Scientist: The target is the tRNA uridine 5-carboxymethylaminomethyl modification enzyme MnmG from an uncultured Muribaculum species, possibly just one domain, and the binder is an antibody Fv.

Target: MEIKVKYAGYIEKEMKEAAKLISMEKLRLDDLDYDQIPNLSLESRQKLKLVNPLSLGQASRISGVNPADIAVLAVYLKQKRS

Starting design: VH: EVQLQQSGPELVKPGASVKMSCKASGYPATLYFIHWVKQKPGQGLEWIGYILLKDGNTKYNEKFKGKATLTSDKSSSTAYMELSSLTSEDSAVYYCARDGHDPYWGQGTLVTVSA VL: DIVMTQSPATLSVTPGDRVSLSCRASQSVLILLHWYRQKSHESPRLLIKYATTLQSGIPSRFSGSGSGSDFTLSINSVEPEDVGVYYCQNVMVLPYTFGSGTKLEIK

Predicted complex (target, then binder):
């Protein structure tokens, strides 16, 4: 019982986090002023302004855009839209 | 070389206000946010808020709204924090720090509130 | 507010020991977490950014791991200069809260 209860809770947490990540990759990017977003690197700002991607998933595939900056974008978008 | 130079220590009385500065140099300061952090003697770190030097856009920790006011002077690359209605609970070292992937911290400003 | 819980509060070690410091967030912060060391009478110094990325100039004996709500800072062979207080910081959601710190001491 101890092992089953531990694994059940762990599996639920992992599935919830996986669903959140998938949702974030599908986020549509609006007309953003990347200079107003805290915690982005200068390189990521430059690349995002140049490419002007339509979605977070597209942004994540841009060479030079740091994975941490993708998480920053996702958080900023959710705060802006709420 | 990147520098965040903070103003010197302040000894002030309860009920007064104090304004401290954080001058940025060695980088394109208008492209970065400056964060402010409080540390009471022998205690941990509390995030106060940030300001974008480009346009003065701010966000605050709700705990510090009404206590701290962040402003900036873009032309001198300087951020300011004013603390109002000082009490002994405001005695602390206050740091400014640049955000981003290459953060840098100022040396801190000691504020001592004493009757 | 996201509560950042650090453990242990104090860690006493011998030079050469391998140590791990824990930081838990009350909700997921993804990888948006920083680790700092603060030596006595100094400003905090960034060690690890975004959970796992070693900051330039920090010795390779430091490493970070974890994501979501559970994070670890590791020092694979503690040196006397590593004495100080270690803080984690949520950089995902305002307010950008810090943990209460882990004090590292040499026996």
């Amino acid at each position: 019982m101890e092992i089953k209860v531990k694994y059940a809770g762990y599996i639920e947490k992992e599935m919830k986090e996986a669903a959140k990540l998938i949702s974030m990759e599908k986020l549509r990017l609006d007309d953003l002023d990347y200079d107003q977003i805290p915690n982005l690197s200068l390189e990521s700002r430059q690349k995002l302004k140049l490419v002007n991607p339509l979605s977070l998933g597209q942004a994540s595939r841009i060479s030079g855009v740091n994975p941490a900056d993708i998480a920053v974008l996702a958080v900023y978008l959710k705060q802006k839209r709420s | 070389e990147v520098q965040l130079q903070q103003s010197g220590p302040e000894l002030v009385k309860p009920g007064a206000s104090v304004k401290m500065s954080c001058k940025a140099s060695g980088y394109p300061a208008t492209l970065y946010f400056i964060h402010w952090v409080k540390q009471k003697p022998g205690q941990g770190l509390e995030w106060i808020g940030y300001i974008l030097l480009k346009d003065g856009n701010t966000k605050y920790n709700e705990k510090f709204k009404g206590k701290a006011t962040l402003t900036s002077d873009k032309s001198s690359s300087t951020a300011y924090m004013e603390l109002s209605s000082l009490t002994s609970e405001d005695s602390a070292v206050y740091y400014c720090a640049r955000d981003g992937h290459d953060p840098y911290w100022g040396q801190g400003t000691l504020v001592t509130v004493s009757a | 507010d996201i509560v950042m819980t650090q453990s242990p509060a104090t860690l006493s070690v011998t030079p050469g020991d391998r140590v791990s410091l824990s930081c838990r967030a009350s909700q997921s912060v993804l990888i948006l977490l920083h680790w700092y060391r603060q030596k006595s009478h100094e400003s905090p110094r960034l060690l690890i950014k975004y959970a796992t990325t070693l900051q330039s100039g920090i010795p390779s004996r430091f490493s970070g791991s974890g994501s979501g709500s559970d994070f670890t800072l590791s020092i694979n062979s503690v040196e006397p200069e590593d004495v100080g207080v270690y803080y984690c910081q949520n950089v995902m959601v305002l307010p950008y809260t810090f943990g209460s710190g882990t004090k590292l001491e040499i026996k």

How does it sit?

Colleague: These complexes are computer models, and every binding outcome is a prediction drawn from them. Numbering is sequential along each chain, and residues without a VH or VL label are the target's.

VH covers the stretch from Asp35 to Arg45. VH Phe33 rests against Gln36, Ile37 and Pro38, VH Lys54 forms a salt bridge with Asp35, and VH Asp55 and Asn57 hydrogen-bond to Gln36. VH Leu31 and Tyr32 meet Leu42. VL lies along a helix, with VL Leu32 against Ala71 and Val72, and VL Met92 against Val75.

Scientist: What comes of VH Gly100 to Leu, VL Tyr50 to Phe and VL Tyr96 to Phe together?

Colleague: The combination is superior by the score and becomes the running best. VL Phe50 stays against Ala68 but, lacking a hydroxyl, gives up a hydrogen bond to the Asn39 backbone. VH His101 loses its bond to Asp69. VH Leu100 only grazes Asn39, and VL position 96 still just brushes Pro38 and Asn39. These contacts don't explain the gain.

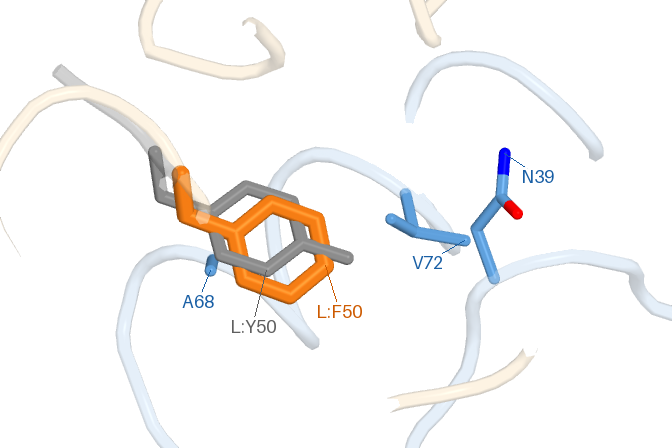
VL Tyr50 to Phe near Asn39, Ala68 and Val72, with the old side chain gray, the new one orange and target residues blue. These views use one predicted model apiece and draw its polar contacts as dashes; some don't hold up in repeat predictions, and the text doesn't count them.

Scientist: How does VH Phe33 to Pro fare?

Colleague: It is expected to be a much weaker binder. The phenyl ring in CDR-H1 covers Gln36, Ile37 and Pro38, whereas proline keeps no stable contact. VH Leu52 settles against Gln36, apparently too little to compensate.

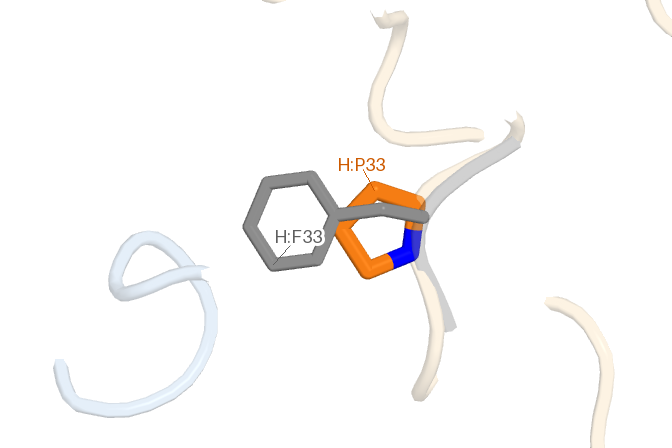
VH Phe33 to Pro, with no target residue near enough to draw.

Scientist: And VH Tyr50 to Phe, VH Leu52 to Phe and VH His101 to Lys?

Colleague: That set is predicted to be strongly deleterious. VH Phe50 retains the tyrosine's contact with Pro38, and VH Phe52 presses against Asp35, which leucine hardly reaches. VH Lys101 merely skims Asn39, Leu40 and Ser41, where histidine sits firmly on Ser41. A hydrophobic ring beside a carboxylate could be costly, as could the looser fit, but the trial cannot separate them.

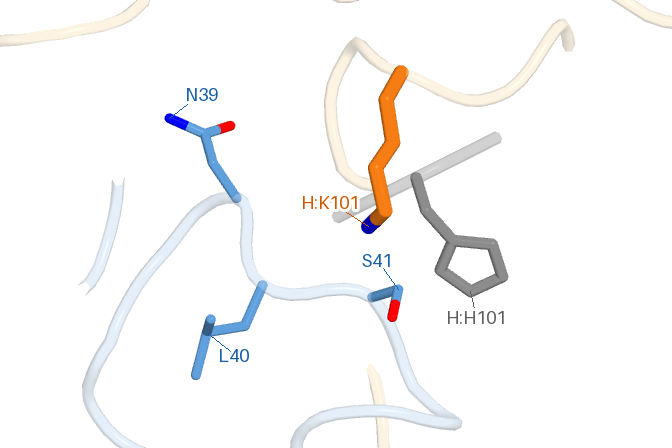
VH His101 to Lys beside Asn39, Leu40 and Ser41.

Scientist: What if VH Leu100 goes back to Gly?

Colleague: The reversal is predicted to be roughly neutral, so the running best keeps leucine. Either residue only brushes the loop around Asn39. VH Asp99 and His101 pick up contacts, while VH Leu31 loses its backbone hydrogen bond to Arg45. This suggests the earlier gain comes from one or both VL mutations.

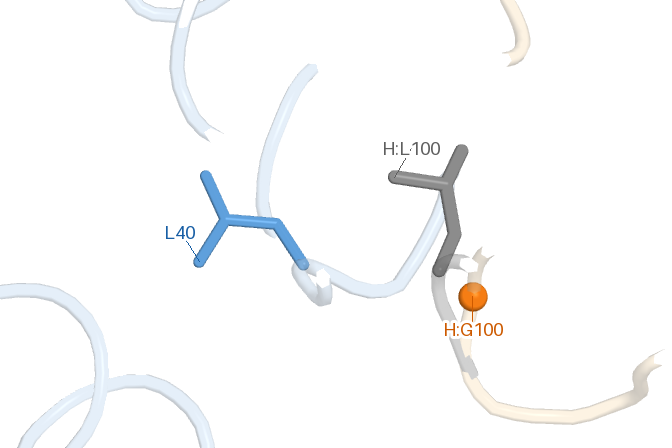
VH Leu100 to Gly near Leu40.

Scientist: What does VL Met92 to Trp do?

Colleague: It is expected to reduce affinity sharply. The flexible methionine in CDR-L3 lies against Val75, but with tryptophan the complex has no reliable placement. The rigid indole may be too bulky beside that helix.

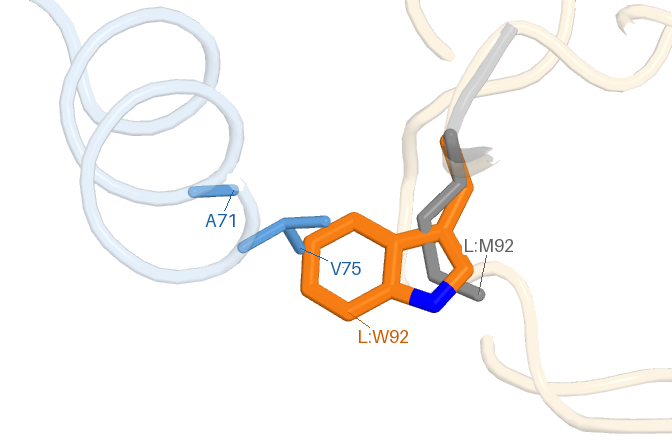
VL Met92 to Trp, overlaid on the earlier pose beside Ala71 and Val75.

Scientist: Take VH Leu31 to Phe, VH Tyr50 to Arg and VH Leu100 to Thr.

Colleague: This variant is far inferior by the score. VH Phe31 loses the leucine's contact with Leu42 and its backbone bond to Arg45. VH Arg50 leaves Pro38, and VH Thr100, like leucine, scarcely reaches Asn39. VL Phe96 closes on Pro38, but VH Asn57 lets go of Gln36. The lost contacts probably add up, though no single mutation can be blamed.

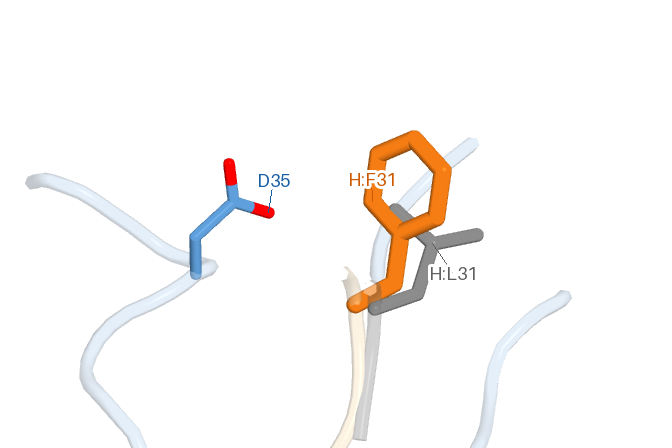
VH Leu31 to Phe near Asp35.

Scientist: How about VH Leu31 to Val, VH Asp55 to Ser and VH Asp99 to Lys?

Colleague: The design is predicted to bind far more weakly. Its pose is too uncertain to read new contacts from. Shorter side chains might fall short of Leu42 and Gln36, and the lysine reverses a charge near Asn39, but their shares are unknown.

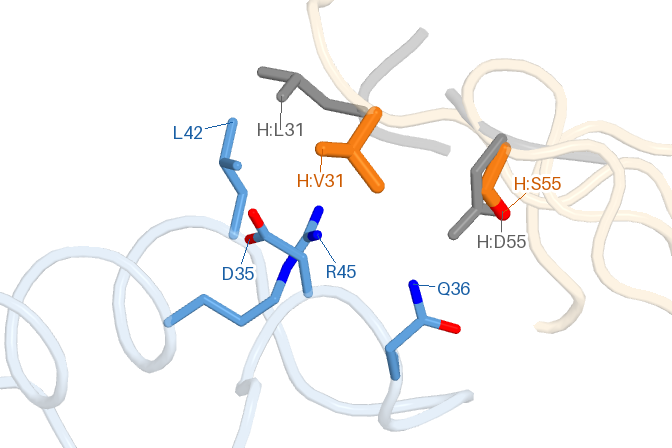
VH Leu31 to Val and VH Asp55 to Ser, overlaid on the earlier pose with Asp35, Gln36, Leu42 and Arg45.

Scientist: What happens with VH Tyr32 to Phe, VH Asp99 to Ser and VL Leu32 to Tyr?

Colleague: A much weaker binder is expected, again with no dependable pose. In the running best, VH Tyr32 meets Leu42, VH Asp99 grazes Asn39, and VL Leu32 fits against Ala71 and Val72. A tyrosine could crowd that helix, although the lost VH hydroxyl or charge may also matter.

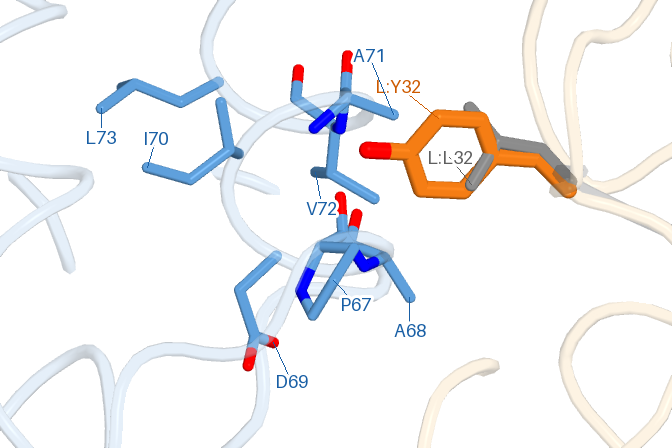
VL Leu32 to Tyr, overlaid on the earlier pose by Ala68, Ala71, Val72 and their neighbors.

Scientist: And VH Phe33 to Val?

Colleague: It is predicted to be highly deleterious. Valine is hydrophobic, yet like proline it makes no lasting contact with Gln36, Ile37 or Pro38. The position seems to need the reach and broad face of the phenyl ring.

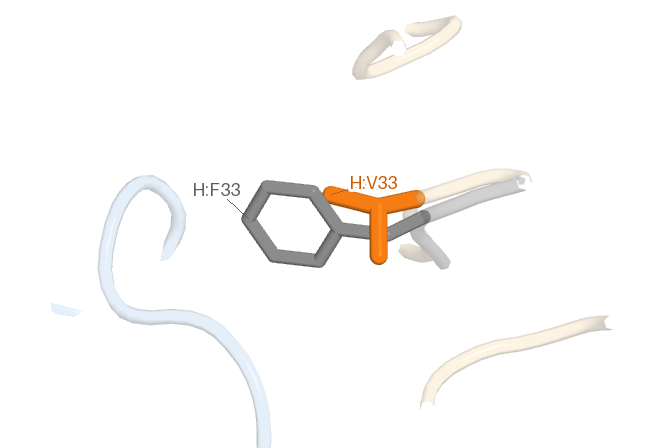
VH Phe33 to Val, with no target residue in drawing range.

Scientist: Where does VH Asn57 to Tyr lead?

Colleague: To a large expected reduction in affinity. The ring leans on Gln36 in place of the hydrogen bond from this CDR-H2 asparagine. Even with a new salt bridge between VH Asp99 and Arg45, the trade is poor, suggesting that Gln36 prefers a compact polar partner here.

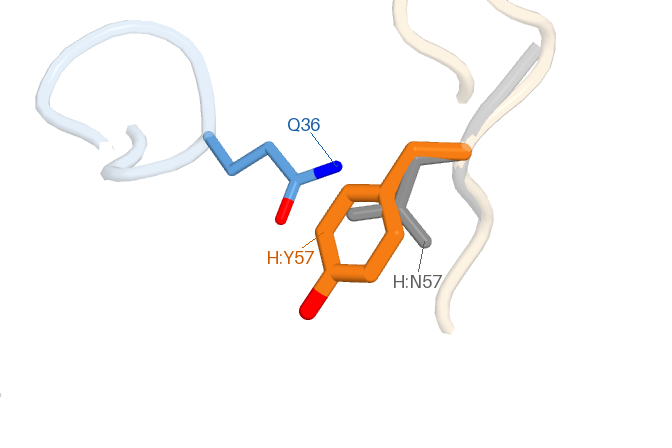
VH Asn57 to Tyr beside Gln36.

Scientist: What about VH Asp99 to Arg?

Colleague: It is far inferior by the score, and no trustworthy pose emerges. The aspartate hardly touches Asn39, so direct contact explains little. It may support the shape of CDR-H3 or complement the positive Arg45. Either would fit the lysine and serine variants, though those carry other mutations.

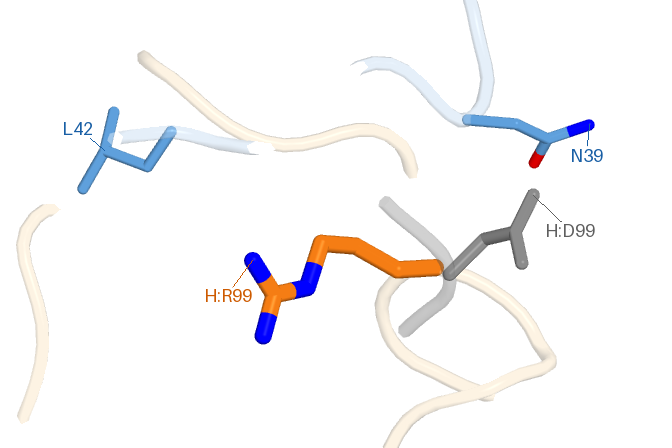
VH Asp99 to Arg, overlaid on the earlier pose near Asn39 and Leu42.

Scientist: How does VL Leu32 to Ala turn out?

Colleague: It is predicted to bind much more weakly. Leucine reaches from CDR-L1 to Ala71 and Val72, and a lone methyl group holds neither. VH His101 gains a hydrogen bond to the Asn39 backbone and VL Phe96 meets Pro38, but these seemingly cannot replace that hydrophobic contact.

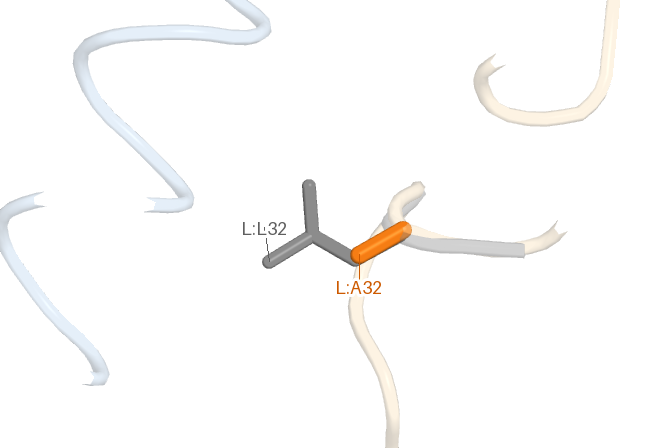
VL Leu32 to Ala, with no target residue close enough to show.

Scientist: And VH Leu100 to Ile?

Colleague: This is expected to enhance affinity, and it becomes the running best. Isoleucine sits against Asn39, which leucine only grazes. VL Leu32 also reaches Ala68, VL Phe96 closes on Pro38, and the VL Met92 backbone hydrogen-bonds to Asn39. Branching nearer the backbone may give this hydrophobic side chain a better fit, helping VL settle too.

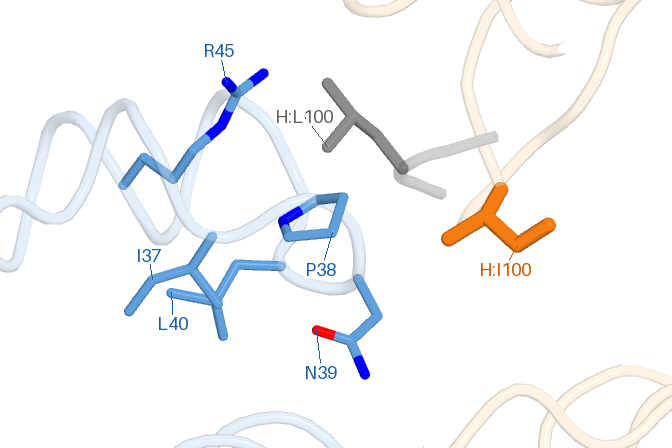
VH Leu100 to Ile among Ile37, Pro38, Asn39, Leu40 and Arg45.

Scientist: What follows from VL Phe96 to Met?

Colleague: The prediction is strongly deleterious. Phenylalanine now lies against Pro38 and Asn39, while methionine just brushes Asn39, and the VL Met92 backbone bond disappears. VH Asp99 and His101 gain contacts with Asn39, but a flexible chain appears a poor substitute for a flat ring against proline.

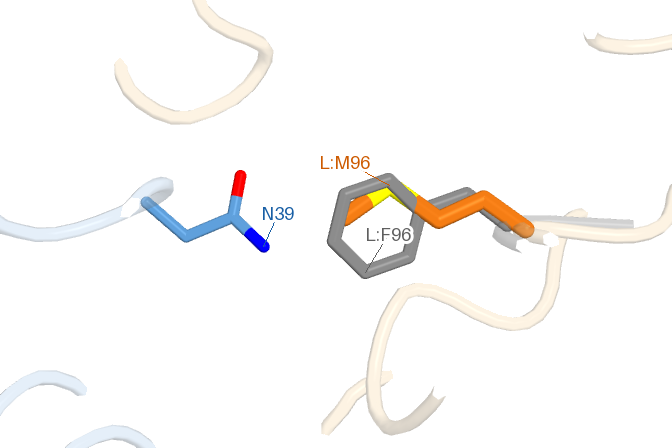
VL Phe96 to Met near Asn39.

Scientist: What does VL Leu32 to His give?

Colleague: It is expected to be a far weaker binder, with no well-defined pose. Leucine's partners, Ala68, Ala71 and Val72, are all nonpolar and offer no side-chain hydrogen bonds to an imidazole. Together with the alanine and tyrosine variants, this points to a medium-sized aliphatic residue.

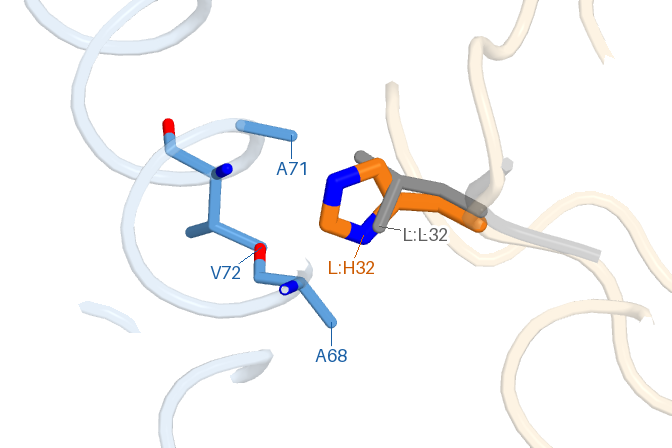
VL Leu32 to His, overlaid on the earlier pose against Ala68, Ala71 and Val72.

Scientist: And VL Phe96 to Lys?

Colleague: Much weaker binding is predicted. Like methionine, lysine loses Pro38, skims Asn39 and costs the VL Met92 backbone bond, although VH His101 regains its bond to Asp69. Since charged and uncharged chains both fare badly, the missing ring is the likely common cause.

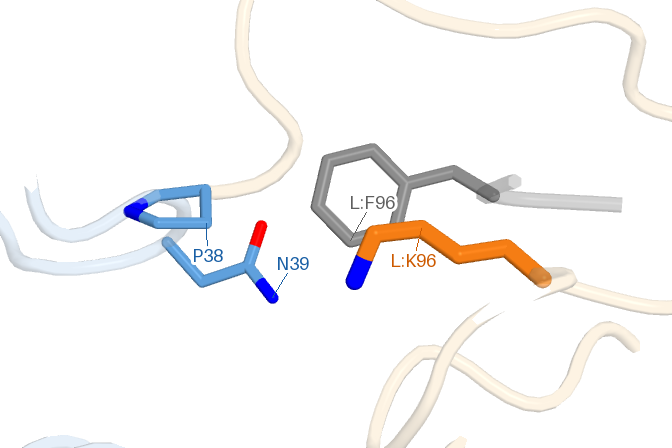
VL Phe96 to Lys beside Pro38 and Asn39.

Scientist: Which design comes out best overall?

Colleague: The one carrying VH Gly100 to Ile, VL Tyr50 to Phe and VL Tyr96 to Phe. It is far superior to the start by the score, though confidence in its modeled interface is only moderate.

Final design: VH: EVQLQQSGPELVKPGASVKMSCKASGYPATLYFIHWVKQKPGQGLEWIGYILLKDGNTKYNEKFKGKATLTSDKSSSTAYMELSSLTSEDSAVYYCARDIHDPYWGQGTLVTVSA VL: DIVMTQSPATLSVTPGDRVSLSCRASQSVLILLHWYRQKSHESPRLLIKFATTLQSGIPSRFSGSGSGSDFTLSINSVEPEDVGVYYCQNVMVLPFTFGSGTKLEIK

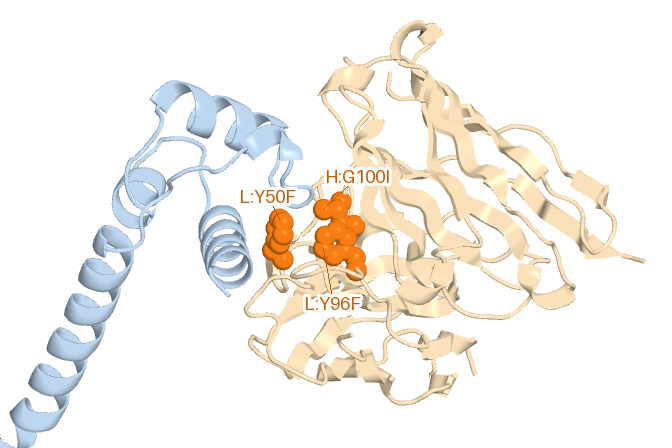
The whole final complex, with the target pale blue, the binder pale orange and side chains that differ from the start as orange spheres.

Scientist: So what does this target want from a binder?

Colleague: The predictions favor a close fit around Pro38 and Asn39, with aromatic rings at VH 33 and VL 96 and isoleucine at VH 100. Along the helix from Ala68 to Val75, they favor nonpolar partners: leucine at VL 32, flexible methionine at VL 92 and, less certainly, phenylalanine at VL 50. Gln36 is best served by a small hydrogen-bonding residue at VH 57, and aspartate is worth keeping at VH 99. The contacts of VH Leu31 and Tyr32 with Leu42, and of VH Lys54 with Asp35, persist but are not tested individually.

The predictions disfavor replacing the rings at VH 33 and VL 96 with small or flexible side chains, making VL 32 smaller or polar, adding bulky aromatics at VL 92 or VH 57, and placing a positive charge at VH 99.